# Reading an antibody interface on an EthD domain-containing protein

## The starting footprint

The target is an EthD domain-containing protein from the fungus Talaromyces, and the binder is an antibody Fv made of a VH and a VL domain. Both structures and outcomes here are computed: any effect on binding is an estimate from models and has not been tested at the bench. Residues are numbered sequentially along each chain as shown.

Target sequence: MPIQGLIIAYRKPGLSPAEFQTHYENNHVPILQRLAGDDFFLSHQRFYLSRGDGVPTPATIVLGGDQDFDYDALTIVTFKDKEHMDRFNAKTGSPEARQEIEADEERFVDRSKLKIVLFGDVKETVNEKV

Starting design: VH: EVQLVESGGGLVQPGGSLRLSCAASGFTLSSYAMSWVRQAPGKGLEWVSVIYSDGDTYYADSVKGRFTISRHNSKNTLYLQMNSLRAEDTAVYYCARDYESMDVWGQGTTVTVSS VL: DIVMTQSPSFLSASVGDRVTITCRASQGNGFLLIAWYQQKPGKAPKLLIYANNKLESGVPSRFSGSGSGTEFTLTISSLQPEDFATYYCQQDLSIPLITFGQGTKLEIK

The modelled antibody sits over a target helix and the hydrophobic strand surface beside it. VH covers the helix: the backbones of A33 and S53 hydrogen-bond to target E83, as does the S53 side chain, while Y52 rests on E83 and D86. VH D54 pairs with target R87 but also lies near the like-charged E83. In CDR-H3, D98 is close to acidic D86, and the backbone of E100 hydrogen-bonds to K82. VL supplies the greasy contacts, with F31 covering target F41, V77, F79, M85, F88 and I116, and L33 resting on L118. This design is the first reference.

## Light-chain loops along the helix

The first variant carries two edits in CDR-L3, L93I and L97Y. In the reference, VL L93 grazes target K82, M85, D86 and N89, and L97 grazes A90. The variant is level with the reference, which stays. I93 now rests on N89, Y97 covers A90, G93 and S94, and neighbouring VL I95 reaches D86. The extra contact brings no predicted gain, perhaps because it lies at the rim.

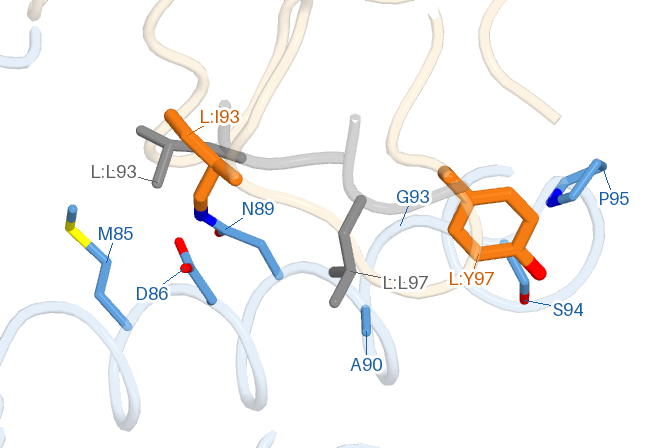
Close-up of VL L93I/L97Y, old side chains gray and new ones orange, with target residues including M85, D86, N89 and A90 in blue. In every panel, a dashed line is a polar contact in that particular model; only those that persist from model to model count as bonds in the text.

The next variant joins VH D98E in CDR-H3 to VL N29I in CDR-L1. D98 sits near target D86, a like charge, and N29 lightly touches N89, G93 and R98. Expected affinity is essentially unchanged, so neither edit is kept. E98 forms a salt bridge with K82 but remains close to D86, so attraction and repulsion may offset each other. I29 settles on R98.

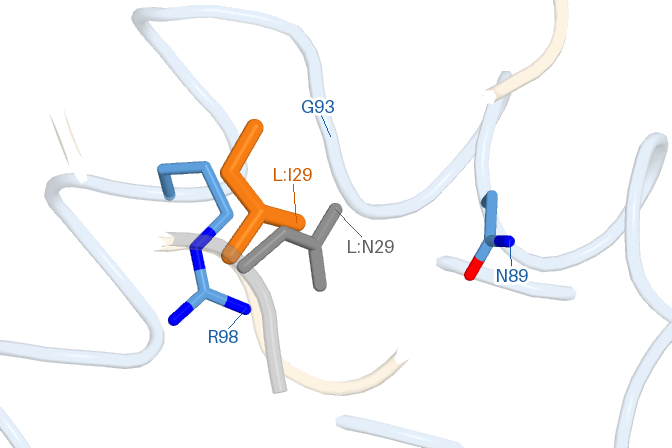
Close-up of VL N29I with target N89, G93 and R98.

I95N is tested alone in CDR-L3, where VL I95 only brushes target A90. By the score, this variant neither gains nor loses, and the reference stands. N95 brushes A90 just as lightly; with so little contact at stake, the identity of this side chain probably matters little here.

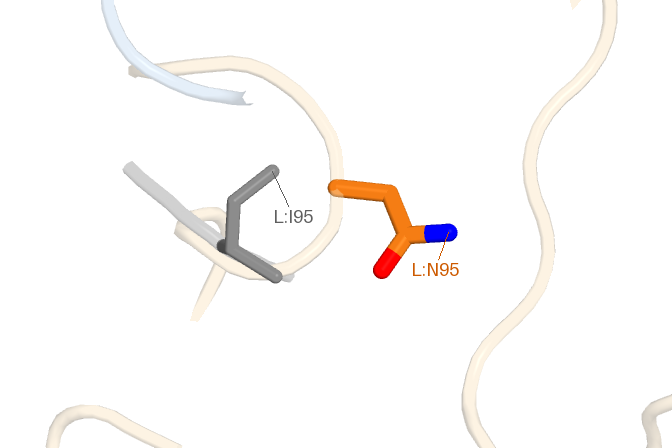
Close-up of VL I95N, with the old binder laid onto the new pose and no target residue close enough to be drawn.

## The helix face and the hydrophobic strands

Attention moves to VH Y52 in CDR-H2, which rests on target E83 and D86, and to VL D92 in CDR-L3, which lightly touches K82 and D86. The variant is Y52K with D92E. It is inferior to the reference and is dropped. K52 barely reaches E83, while the backbone of E92 gains a hydrogen bond to K82. Both S53 hydrogen bonds to E83 and the D54 salt bridge with R87 disappear. Losing the aromatic ring at 52 is a plausible cause, though the two edits are not separated.

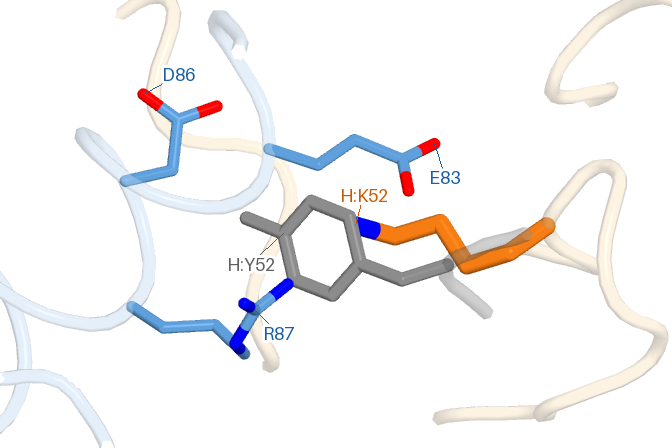
Close-up of VH Y52K with target E83, D86 and R87.

Two VL edits come next: F31W in CDR-L1, where F31 covers the hydrophobic patch described above, and L93F in CDR-L3, where L93 grazes K82, M85, D86 and N89. The modelled interface improves, and both edits pass into the reference. W31 spreads over target G5, I7, F41, V77, F79, M85, I116 and L118, while F93 rests on K82, M85 and N89. Larger aromatic surfaces probably suit this nonpolar region, but the credit belongs to the pair.

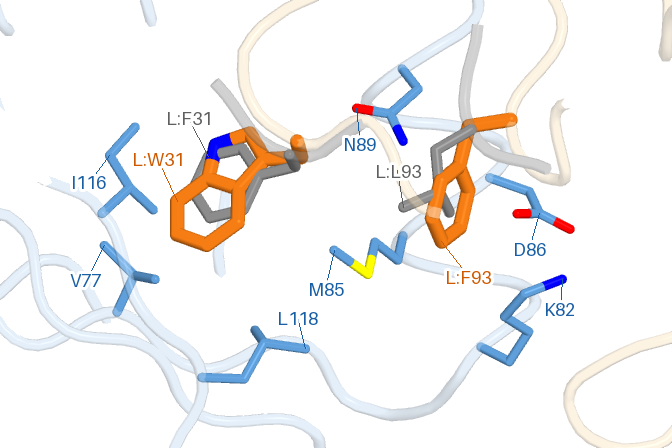
Close-up of VL F31W/L93F with target residues including V77, K82, M85, N89, I116 and L118.

With this reference, VH Y52 rests on target E83 and D86 and also hydrogen-bonds to D86. The following variant combines Y52H with VL N29I, N29 again grazing N89, G93 and R98. The predicted result is a tie, and the reference is retained. H52 keeps E83 but leaves D86, and I29 rests on N89 and R98. W31 adds F88, D92 comes near like-charged D86, and D54 loses its salt bridge with R87. These mixed changes do not single out a reason.

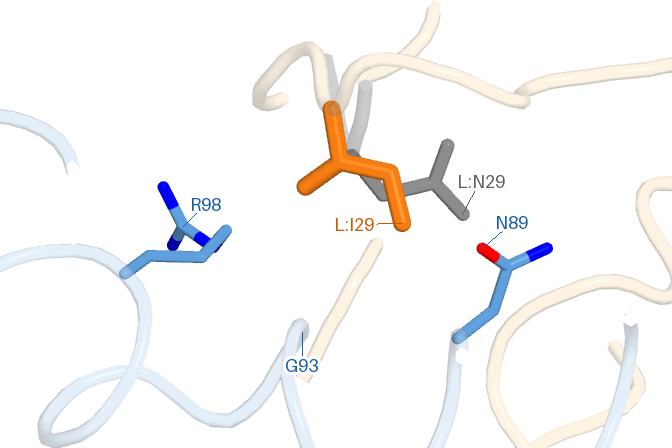
Close-up of VL N29I with target N89, G93 and R98.

Y52H is then made alone, replacing the same VH tyrosine and its contacts with E83 and D86. Again no real difference is predicted, and tyrosine stays. Histidine rests on E83 only, without the hydrogen bond to D86. That bond may therefore contribute little to the computed ranking.

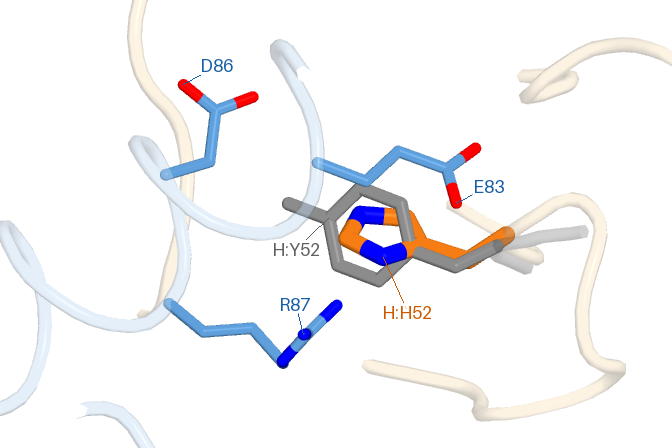
Close-up of VH Y52H with target E83, D86 and R87.

L33G removes the VL leucine of CDR-L1 that rests on target L118. The edit is predicted to destabilize the complex, and L33 is kept. G33 has no steady contact with the target, and W31's added contact with F88 does not make up for it. The likely reason is simple: glycine has no side chain to cover a nonpolar strand residue.

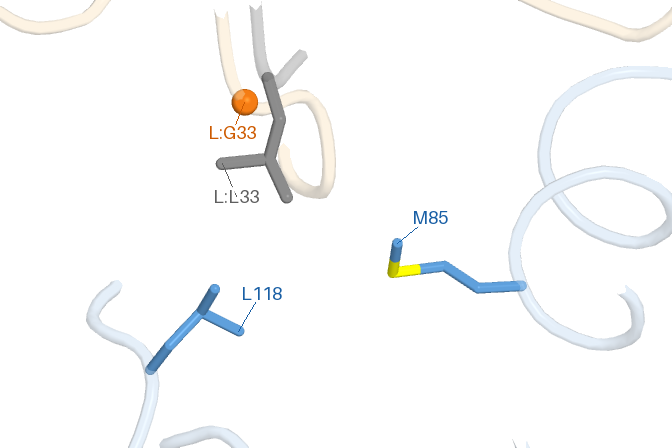
Close-up of VL L33G with target M85 and L118.

N29A trims the VL residue that skims target N89, G93 and R98. The variant matches the reference, which remains in place. A29 merely skims R98, and W31 gains contact with F88. The original asparagine touched so little that shortening it plausibly costs little.

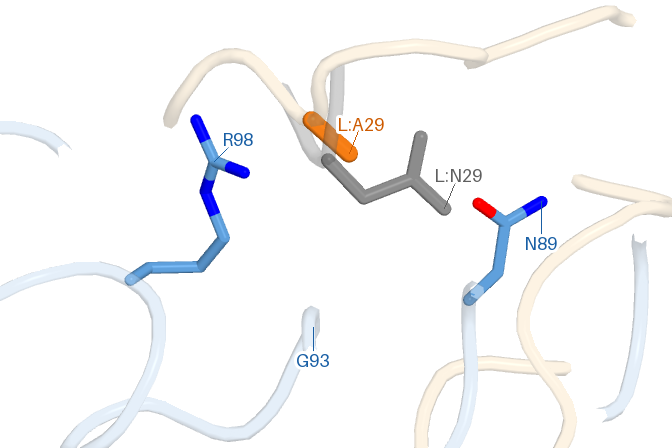
Close-up of VL N29A with target N89, G93 and R98.

Two CDR-L3 edits follow, I95V and L97G. In the reference, VL I95 rests on target A90 and L97 has no steady contact. Together they leave the expected affinity where it was, and neither is adopted. V95 still rests on A90, and G97 still touches nothing steadily. The VL Q27 side chain gains a hydrogen bond to the backbone of G93, while VH Y52 loses its bond to D86. Valine probably serves because it remains nonpolar.

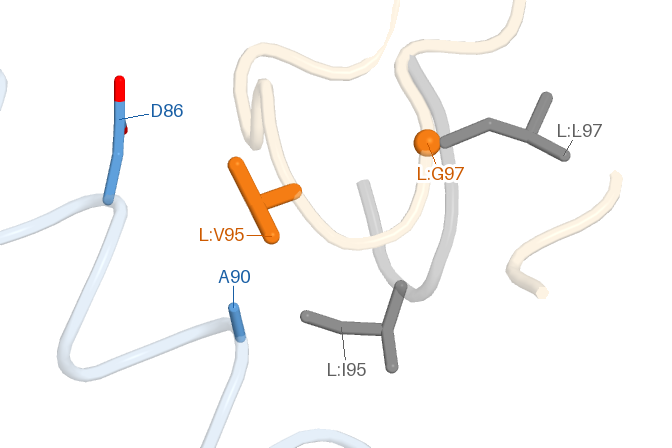
Close-up of VL I95V/L97G, with the old binder laid onto the new pose, and target D86 and A90.

## CDR-H2 against the charged helix

Y52F makes a small change in VH CDR-H2: it removes the hydroxyl from the tyrosine that rests on target E83 and D86 and hydrogen-bonds to D86. The variant is superior by the score and becomes the reference. F52 covers E83, D86 and R87. The whole pose also shifts, bringing Y58 onto A90 and both D54 and D56 near like-charged D39. A nonpolar ring seems to suit this spot, though the shift may account for part of the gain.

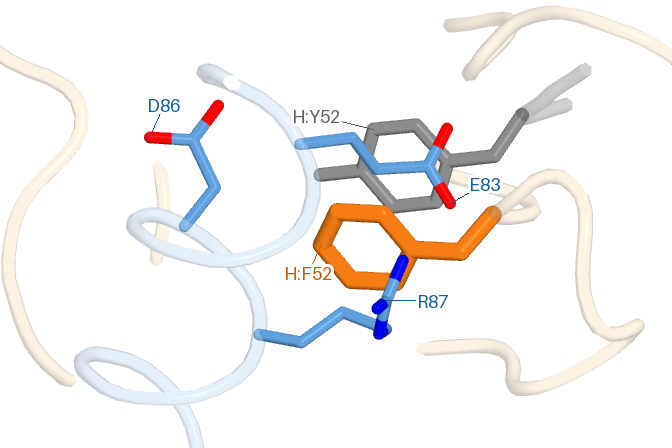
Close-up of VH Y52F with target E83, D86 and R87.

The next variant pairs F52H with D54W, both in VH CDR-H2. F52 has the contacts just described; D54 has its salt bridge with R87 and two acidic neighbours, D39 and E83. The predicted loss is large, and both edits are rejected. Neither new side chain is placed reliably in the model, so its contacts cannot be read. Trading a small acid for a bulky, uncharged tryptophan may be disruptive, but the pair does not show which edit does the harm.

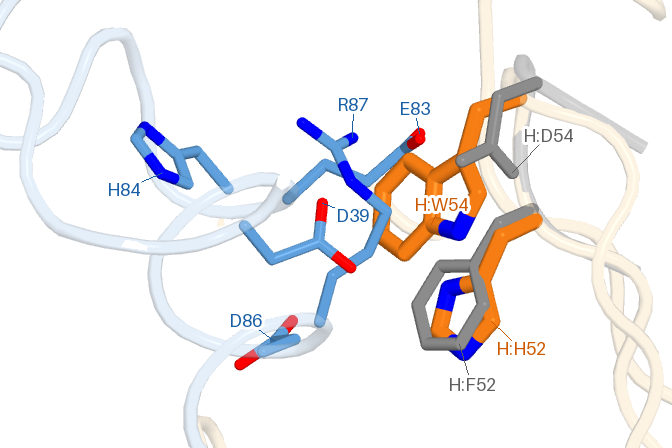
Close-up of VH F52H/D54W, with the variant laid onto the earlier design's pose, and target D39, E83, H84, D86 and R87.

D56Q, also in VH CDR-H2, is joined with VL N29A. D56 faces target D39, acid against acid, and N29 now grazes R98 and E102. This pair is expected to enhance affinity, and both edits are carried forward. Q56 hydrogen-bonds to D39, A29 has no steady contact, and the backbone of W31 gains a hydrogen bond to N89. Replacing a like charge with a neutral polar group is a reasonable explanation, although D56Q is never tried alone.

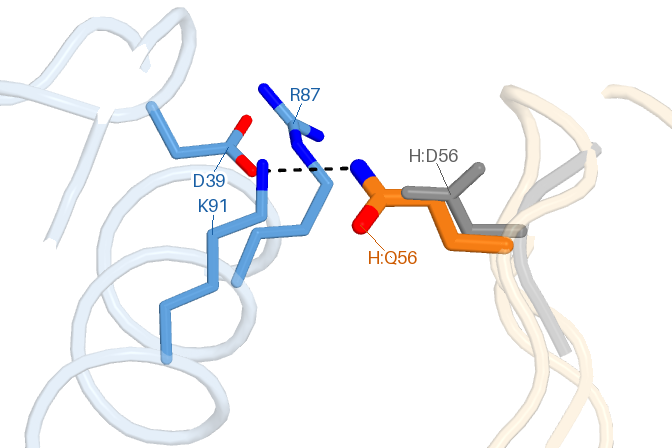
Close-up of VH D56Q with target D39, R87 and K91.

S53K in VH CDR-H2 meets I95D in VL CDR-L3. S53 bonds to target E83 through both backbone and side chain; I95 grazes A90, G93, S94 and P95. The modelled interface deteriorates, and the reference is unchanged. K53 keeps the backbone bond, rests on E83 and gains a salt bridge with D81, while D95 rests on P95 and L33 reaches M85. These contacts do not explain the loss, beyond the missing S53 side-chain bond.

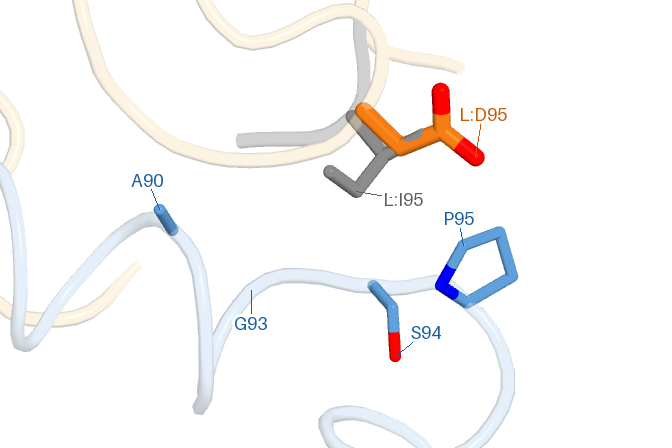
Close-up of VL I95D with target A90, G93, S94 and P95.

## The CDR-H3 edge

E100T changes the VH CDR-H3 residue whose backbone hydrogen-bonds to target K82. The outcome is a draw, so glutamate stays. T100 only skims K82, and the W31 backbone bond to N89 is lost, while F93 gains contact with R98. That K82 bond is probably not decisive.

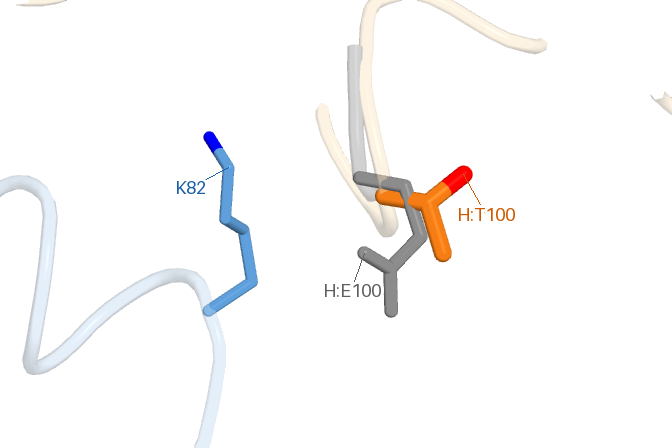
Close-up of VH E100T with target K82.

## The complete interface

The overall best is the reference carrying VH Y52F/D56Q and VL N29A/F31W/L93F. It is predicted to be far superior to the starting design, and its interface is modelled with confidence.

Final design: VH: EVQLVESGGGLVQPGGSLRLSCAASGFTLSSYAMSWVRQAPGKGLEWVSVIFSDGQTYYADSVKGRFTISRHNSKNTLYLQMNSLRAEDTAVYYCARDYESMDVWGQGTTVTVSS VL: DIVMTQSPSFLSASVGDRVTITCRASQGAGWLLIAWYQQKPGKAPKLLIYANNKLESGVPSRFSGSGSGTEFTLTISSLQPEDFATYYCQQDFSIPLITFGQGTKLEIK

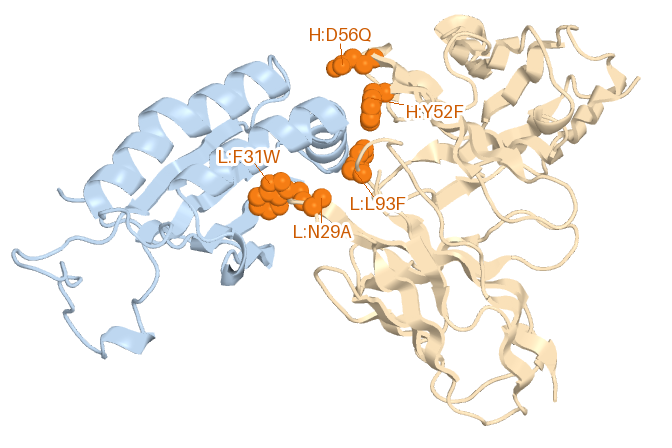
The whole final complex, target pale blue and binder pale orange, with the side chains that differ from the start as orange spheres.

## What this target wants from a binder

The predictions favor two anchors. On the strand side, VL 31 wants a broad aromatic side chain over F41, V77, F79, M85 and I116; tryptophan is in the reference, though it arrived together with F93. Beside it, VL 33 needs a nonpolar side chain against L118, and glycine alone is enough to bring a predicted loss.

On the helix side, VH 52 favors a nonpolar aromatic ring over E83, D86 and R87. Phenylalanine ranks above tyrosine, histidine merely equals tyrosine, and lysine appears only in a losing pair. Around it, small or polar residues look suitable: serine at VH 53, aspartate at 54 facing R87, and glutamine at 56 facing D39. The evidence for these three comes from paired edits, so it is suggestive rather than settled.

VL 29, 95 and 97 and VH 98 and 100 tolerate most of the changes tried, which makes them weaker places to seek gains. What to avoid is stripping nonpolar surface from the strand side, placing acids against D39 without a compensating partner, and putting bulk into the tight charged stretch of CDR-H2. New contacts, even a salt bridge, do not by themselves promise a better predicted complex.